# Side-chain replacements in a minibinder against a bulb-type lectin domain

The target is a bulb-type lectin domain-containing protein from Mucilaginibacter.

Target sequence: MRYTIDLNKITLANGYSIEFNYKIKKTLTVHDVVIIVIDPPYDVIYNYNVFAISLTGDFLWRIGEIGSYCWESDHCPYVEAIVNENHELVLFNWCDTAVIVNYQTGQVIRTYQTK

Starting binder: MPVTPEEIRELRAEIEELGRIIRANRARFGQYIPDHRFAVLALERAAEEQSRAKYERALALAESLREIFAQ

Predicted starting complex, target first:
Amino acid sequence: MRYTIDLNKITLANGYSIEFNYKIKKTLTVHDVVIIVIDPPYDVIYNYNVFAISLTGDFLWRIGEIGSYCWESDHCPYVEAIVNENHELVLFNWCDTAVIVNYQTGQVIRTYQTK
Amino acid sequence: MPVTPEEIRELRAEIEELGRIIRANRARFGQYIPDHRFAVLALERAAEEQSRAKYERALALAESLREIFAQ
Repeated sequence: MRYTIDLNKITLANGYSIEFNYKIKKTLTVHDVVIIVIDPPYDVIYNYNVFAISLTGDFLWRIGEIGSYCWESDHCPYVEAIVNENHELVLFNWCDTAVIVNYQTGQVIRTYQTK
Repeated sequence: MPVTPEEIRELRAEIEELGRIIRANRARFGQYIPDHRFAVLALERAAEEQSRAKYERALALAESLREIFAQ
């Protein structure tokens, strides 16, 4: 077991813990990177709700941190994360958009509509 | 080049100030609570390991927050 989740808190194997401002909805480990999707309330615009940390708790990136994501006023938080057949990290938002992301840097590579 | 205790103390004070700014305006800045917590944690790890790289990570987060809060 590499980490445990308790509501808004992730605790890593080294005992290090991180608390988010909302409940953790989904986690996914890609190699040595933990992708964390938090669950904002439906009445709050909080679209940059994905974080990445190392297995030792070091911050790596947050989706859309500086100009890499530009949805503005719609309620489009991410709700799912997977690794596809081409070994790419794919995030799916509430607005029918899939976002392919470099798992090491958080850079958006491309997007497509899921309908 | 190991990070110095003075660099740690100075950055800690800056990060603590950013925390006070968030608490004073939760409506505008509450979304940055995780980013601030990551800055705190990165700095504490930089101090424990005397790590220039982790110090620079903490500094980059603090600078990003300062820029955002200056809007």

All structures and binding outcomes here are computer predictions, not measurements.

Trial 1. The binder replacements Y32->E and P34->L together reduce predicted binding. In the starting design, which is the first baseline, loop residue Y32 grazes target R62, while P34 in helix 2 rests against target F20, N21 and F51. The variant cannot be placed reliably. Proline's compact ring may suit this aromatic surface better than leucine, but either replacement could be responsible.

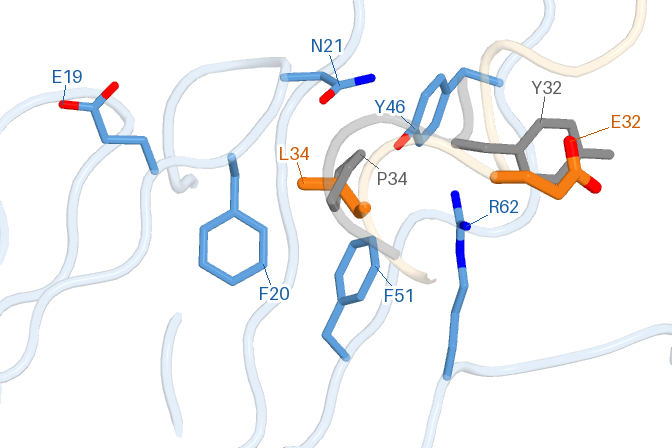
P34->L and Y32->E near target F20, N21, F51 and R62, with old side chains gray, new ones orange and target residues blue. These views use one predicted model apiece and draw its polar contacts as dashes; a bond that most other predictions lack is treated as absent in the text.

Trial 2. With F38->R, predicted affinity falls sharply. Binder F38, in helix 2, lies against a hydrophobic patch formed by target I18, F20, I53 and F59. The arginine variant has no dependable pose, but the likely explanation is that burying a charge among nonpolar groups costs hydration with little in return.

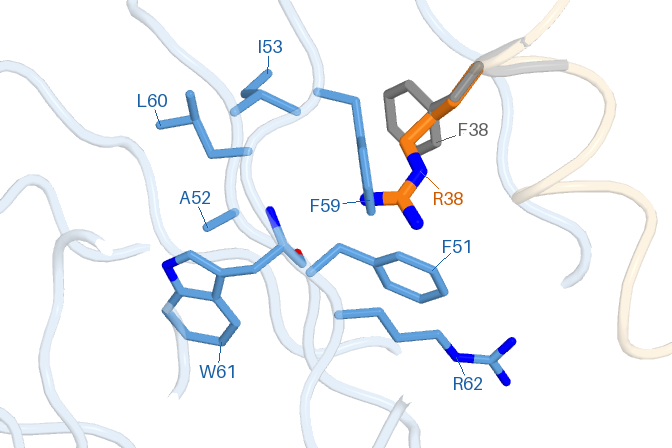
F38->R laid onto the baseline pose, near target F51, I53, F59 and R62.

Trial 3. Combining F38->Y with L41->M is strongly disfavored by the calculation, and the binding geometry becomes uncertain. Tyrosine adds a hydroxyl that may find no hydrogen-bond partner in the hydrophobic patch. Methionine simultaneously replaces the helix 2 leucine that touches target Y16, so the hydroxyl cannot take all the blame.

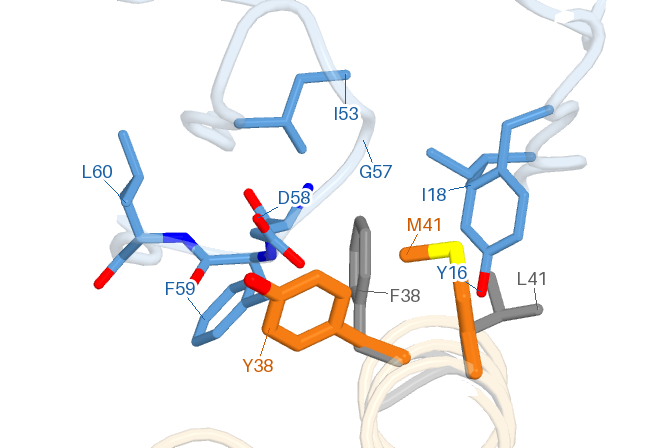
F38->Y and L41->M laid onto the baseline pose, near target Y16, I18, I53 and F59.

Trial 4. Predicted binding is reduced by F38->L with R57->K. Leucine stays nonpolar but lacks the broad ring that meets target F20 and F59. Lysine keeps the charge of binder R57, which brushes target F59 and L60 from helix 3. A poorer fit at position 38 is plausible, though the paired change and an unreliable pose leave this open.

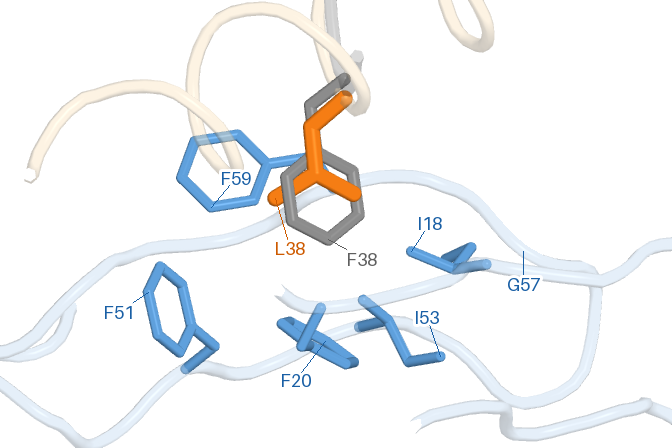
F38->L near target I18, F20, I53 and F59.

Trial 5. The pair R37->E and L61->F is predicted to be damaging. Binder position 37, in helix 2, goes from skimming target E19 to skimming S17, I18 and E19. Position 61, in helix 3, keeps its contact with target F59, and binder G30 gains a backbone hydrogen bond to target N21. These contacts do not explain the decline, although the new glutamate may be repelled by E19.

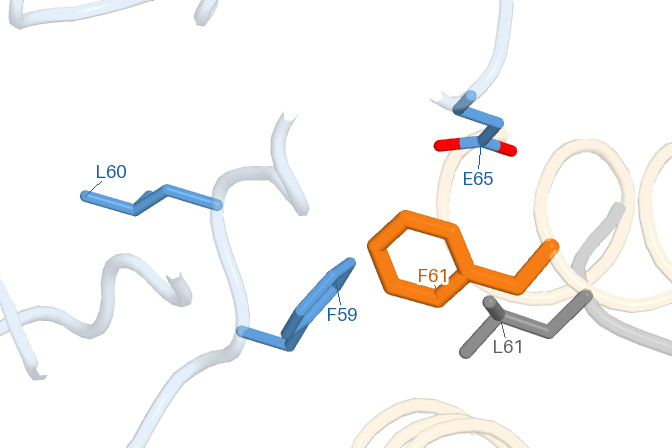
L61->F near target F59, L60 and E65.

Trial 6. R37->F leaves predicted binding essentially unchanged. The new ring settles against target I18 in place of arginine's faint contact with E19, while binder L41 loses touch with target Y16. One nonpolar contact may simply offset the other. The starting design remains the baseline.

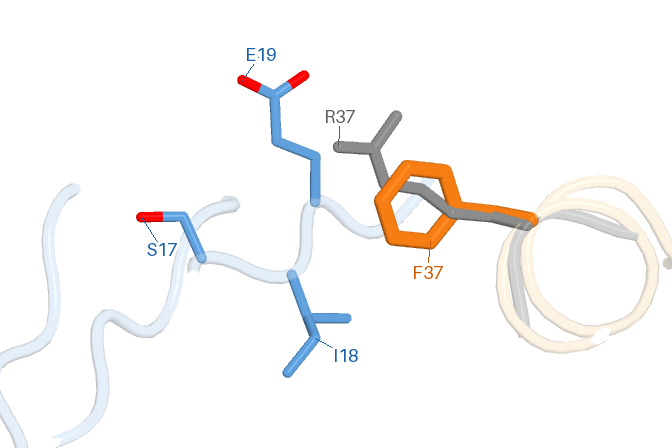
R37->F beside target S17, I18 and E19.

Trial 7. Predicted affinity falls steeply with D35->M and R57->M, and no trustworthy pose emerges. Binder D35, in helix 2, forms a salt bridge with target R62 that neutral methionine cannot make. This seems a likelier cause than disturbing R57's light contact with target F59 and L60, but the two are not separated.

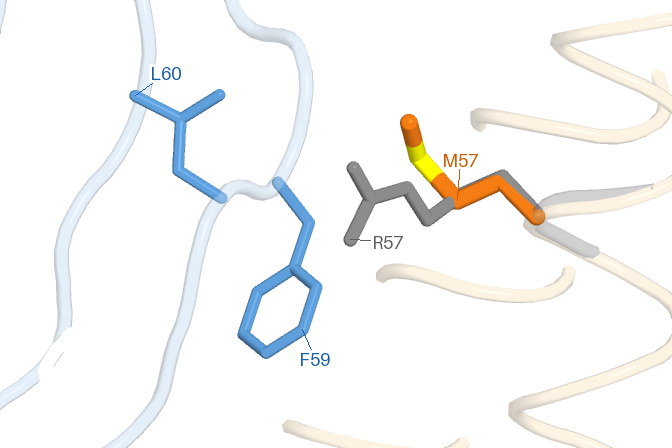
R57->M laid onto the baseline pose, near target F59 and L60.

Trial 8. On its own, L41->K improves predicted binding. Where leucine touches target Y16, lysine lies along target I18 and hydrogen-bonds to the backbone of S17. Binder R37 also gains a hydrogen bond to the backbone of target E19. Lysine probably suits this strand because its carbon chain can cover nonpolar surface while its amino group reaches a backbone carbonyl. K41 joins the baseline.

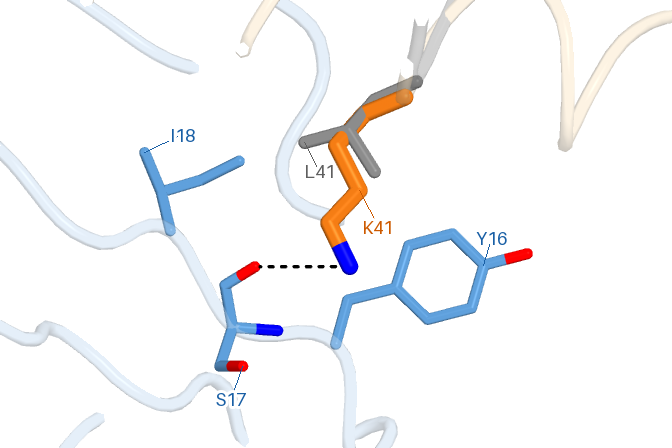
L41->K beside target Y16, S17 and I18.

Trial 9. With R23->E and K54->S, predicted affinity rises substantially. Position 23, in helix 1, has no persistent target contact before or after. In helix 3, serine gives up the salt bridge between binder K54 and target D58, so direct contacts do not account for the gain. A more negative overall charge or an effect on the binder's fold might contribute. Both replacements are carried forward.

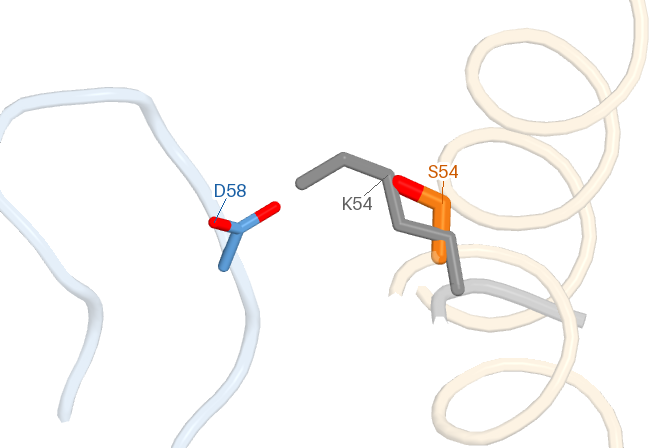
K54->S near target D58.

Trial 10. F38->T together with K41->L is predicted to be very damaging, and the variant's placement is uncertain. Threonine is small and partly polar, so it probably covers little of target I18, F20, I53 and F59. Returning to leucine also removes the amino group that bonds to the backbone of target S17. Both changes may contribute.

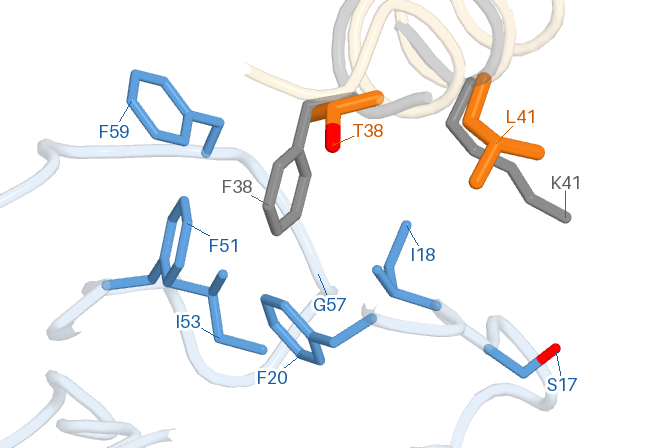
F38->T and K41->L laid onto the baseline pose, near target S17, I18, F20, I53 and F59.

Trial 11. E48->R with S64->E is predicted to be tolerated, with no clear gain. Neither position, in helices 2 and 3 respectively, holds a lasting target contact in either design. Binder Q31 regains the backbone hydrogen bond to target Y46 that it has in the starting design, while binder R45 loses contact with target Y16. Neither replacement is kept.

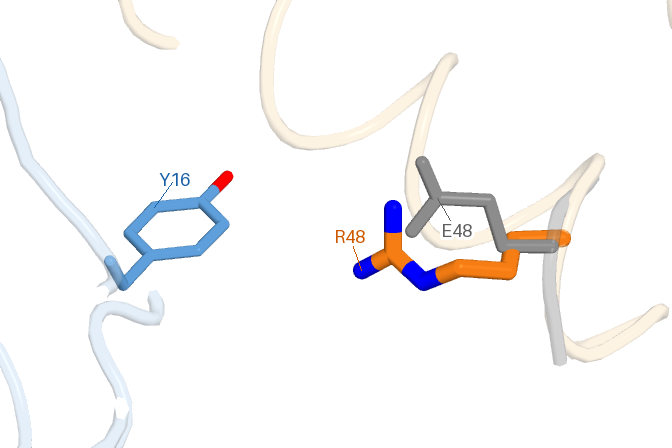
E48->R with target Y16 nearby.

Trial 12. Predicted binding is about the same after T4->S and R26->E. Both are loop positions that make no consistent target contact with either side chain, which fits the neutral outcome. The backbone hydrogen bond from binder Q31 to target Y46 appears again without evident benefit, and the baseline stands.

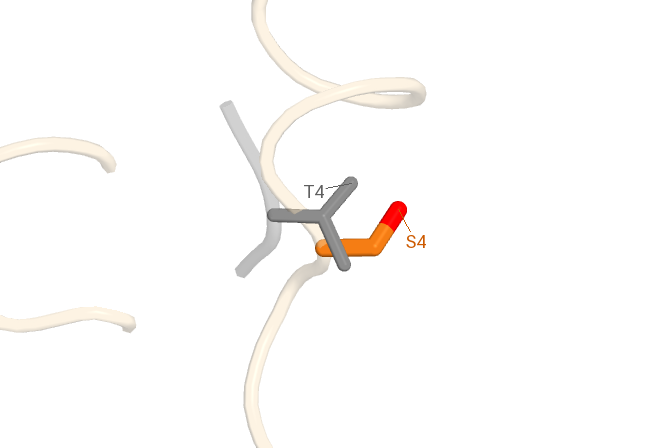
T4->S, with no target residue close enough to be drawn.

Trial 13. The calculation disfavors D35->E combined with E63->R. Binder E35 keeps the salt bridge to target R62 and also leans against that residue, while position 63 in helix 3 stays out of regular contact. Binder Q31 gains its bond to target Y46, but K41 loses its bond to the backbone of target S17. The longer acid may shift helix 2, although the charge reversal at 63 could also matter.

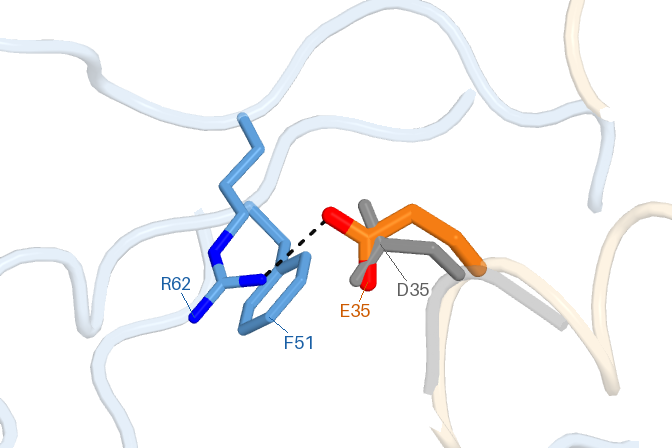
D35->E near target F51 and R62.

Trial 14. Y32->Q and D35->W bring a large fall in predicted affinity. Both original binder residues meet target R62, Y32 only faintly and D35 through its salt bridge. Tryptophan removes the negative charge and adds considerable bulk, which is a plausible cause. With no reliable pose and a second replacement present, this remains an inference.

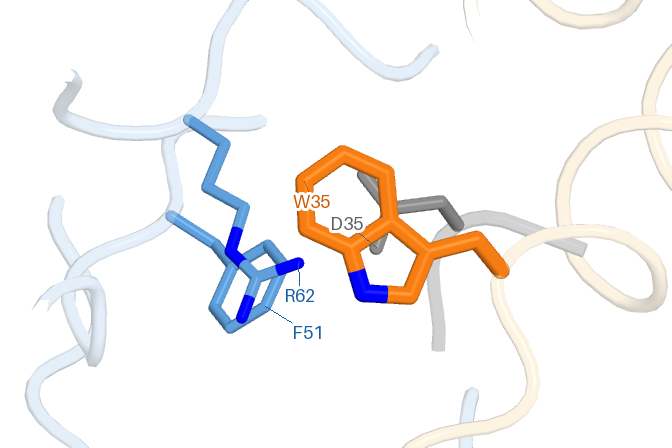
D35->W laid onto the baseline pose, near target F51 and R62.

Trial 15. Pairing R26->E with E48->R is predicted to be advantageous. Neither binder position engages the target steadily before or after, so contacts offer no explanation. Each replacement appears with a different partner in a neutral result (trials 11 and 12). Together they move charge without changing its total, which may matter more than either does alone. Both enter the baseline.

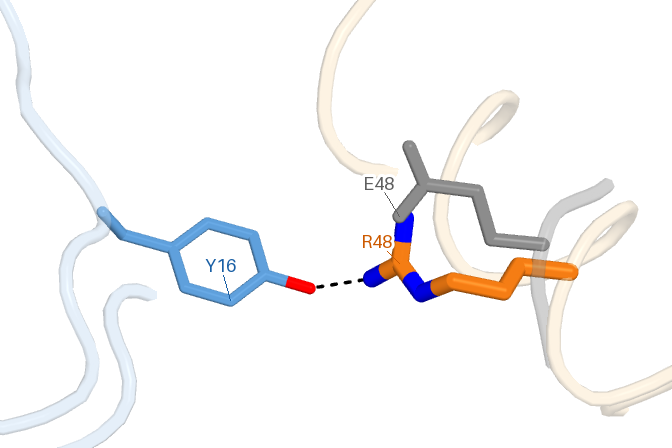
E48->R shown with target Y16.

Trial 16. Predicted binding is greatly reduced by D35->S with R45->N. In the baseline, binder D35 pairs with target R62, while R45, further along helix 2, pairs with target D58 and hydrogen-bonds to the backbone of T56. The neutral replacements can form neither salt bridge. The variant has no convincing pose, perhaps because both charged anchors go at once.

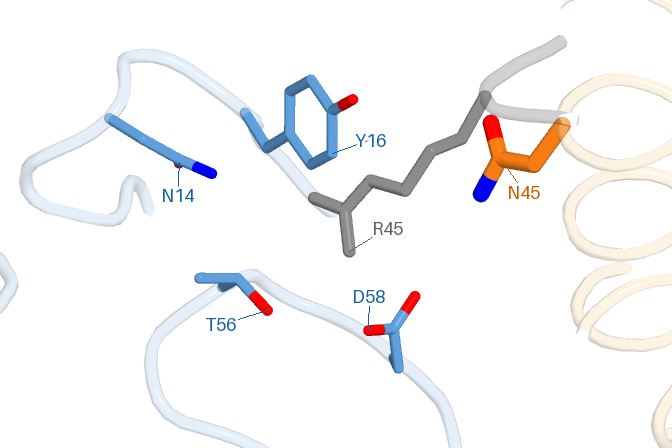
R45->N near target Y16, T56 and D58.

Trial 17. Predicted affinity falls with K41->I alone. In the current baseline, binder K41 touches target Y16 and hydrogen-bonds to the backbone of S17. Isoleucine keeps only the Y16 contact, and the return of the bond from binder Q31 to target Y46 does not compensate. As in trial 8, lysine's polar tip appears to supply something a purely hydrophobic side chain lacks.

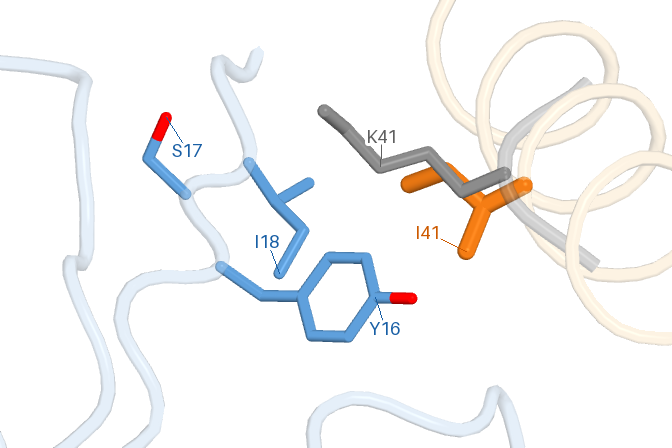
K41->I beside target Y16, S17 and I18.

Trial 18. R37->K with L61->F is heavily disfavored by the calculation, and the pose is unresolved. Binder R37 hydrogen-bonds to the backbone of target E19, and shorter lysine may not reproduce that geometry. Phenylalanine may also fit less well than leucine against target F59. It appears in the decline of trial 5 too, but is never tested alone.

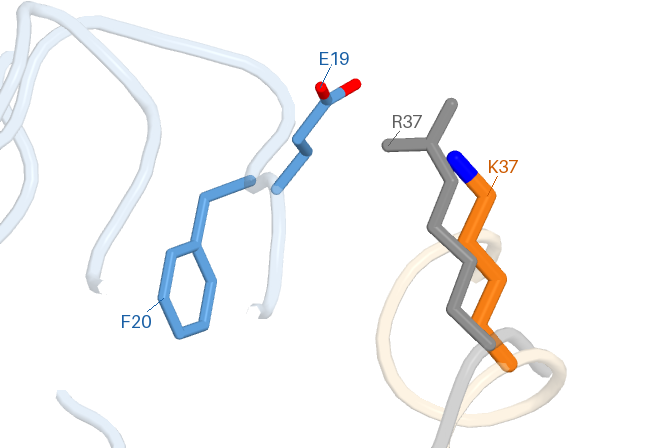
R37->K near target E19 and F20.

The best design overall is the baseline from trial 15, carrying R23->E, R26->E, L41->K, E48->R and K54->S. Its predicted binding is far better than that of the starting design, and its interface is modelled with confidence.

Final binder: MPVTPEEIRELRAEIEELGRIIEANEARFGQYIPDHRFAVKALERAAREQSRASYERALALAESLREIFAQ

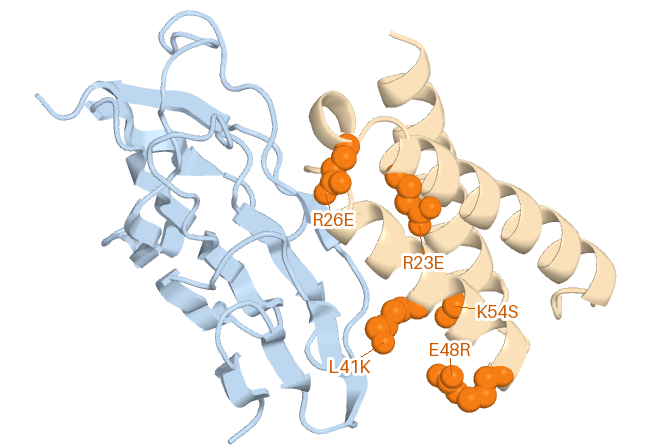
The final complex, with the target pale blue, the binder pale orange and side chains that differ from the start as orange spheres.

Against this target, the predictions favor a nonpolar center bordered by polar anchors, mostly on binder helix 2. Phenylalanine at 38 covers target I18, F20, I53 and F59. It is flanked by proline at 34, against target F20, N21 and F51, and leucine at 61, against F59. Every variant that changes one of these fares worse, though only F38->R is tested alone.

At the edges, the predictions favor aspartate at 35 for target R62 and arginine at 45 for target D58 and the T56 backbone, on evidence from paired replacements. Lysine at 41, reaching the target S17 backbone, is preferred to leucine or isoleucine. Arginine at 37 bonds to the target E19 backbone, although phenylalanine is tolerated there in the starting design. Binder G30, Q31 and R57 complete the interface at target N21, Y46, R62 and D58.

The predictions argue against putting charge at 38, making 41 purely hydrophobic, or removing the charges at 35 and 45. Binder K54's salt bridge appears dispensable, and the pairs E23 with S54 and E26 with R48 are favored for reasons the contacts do not reveal.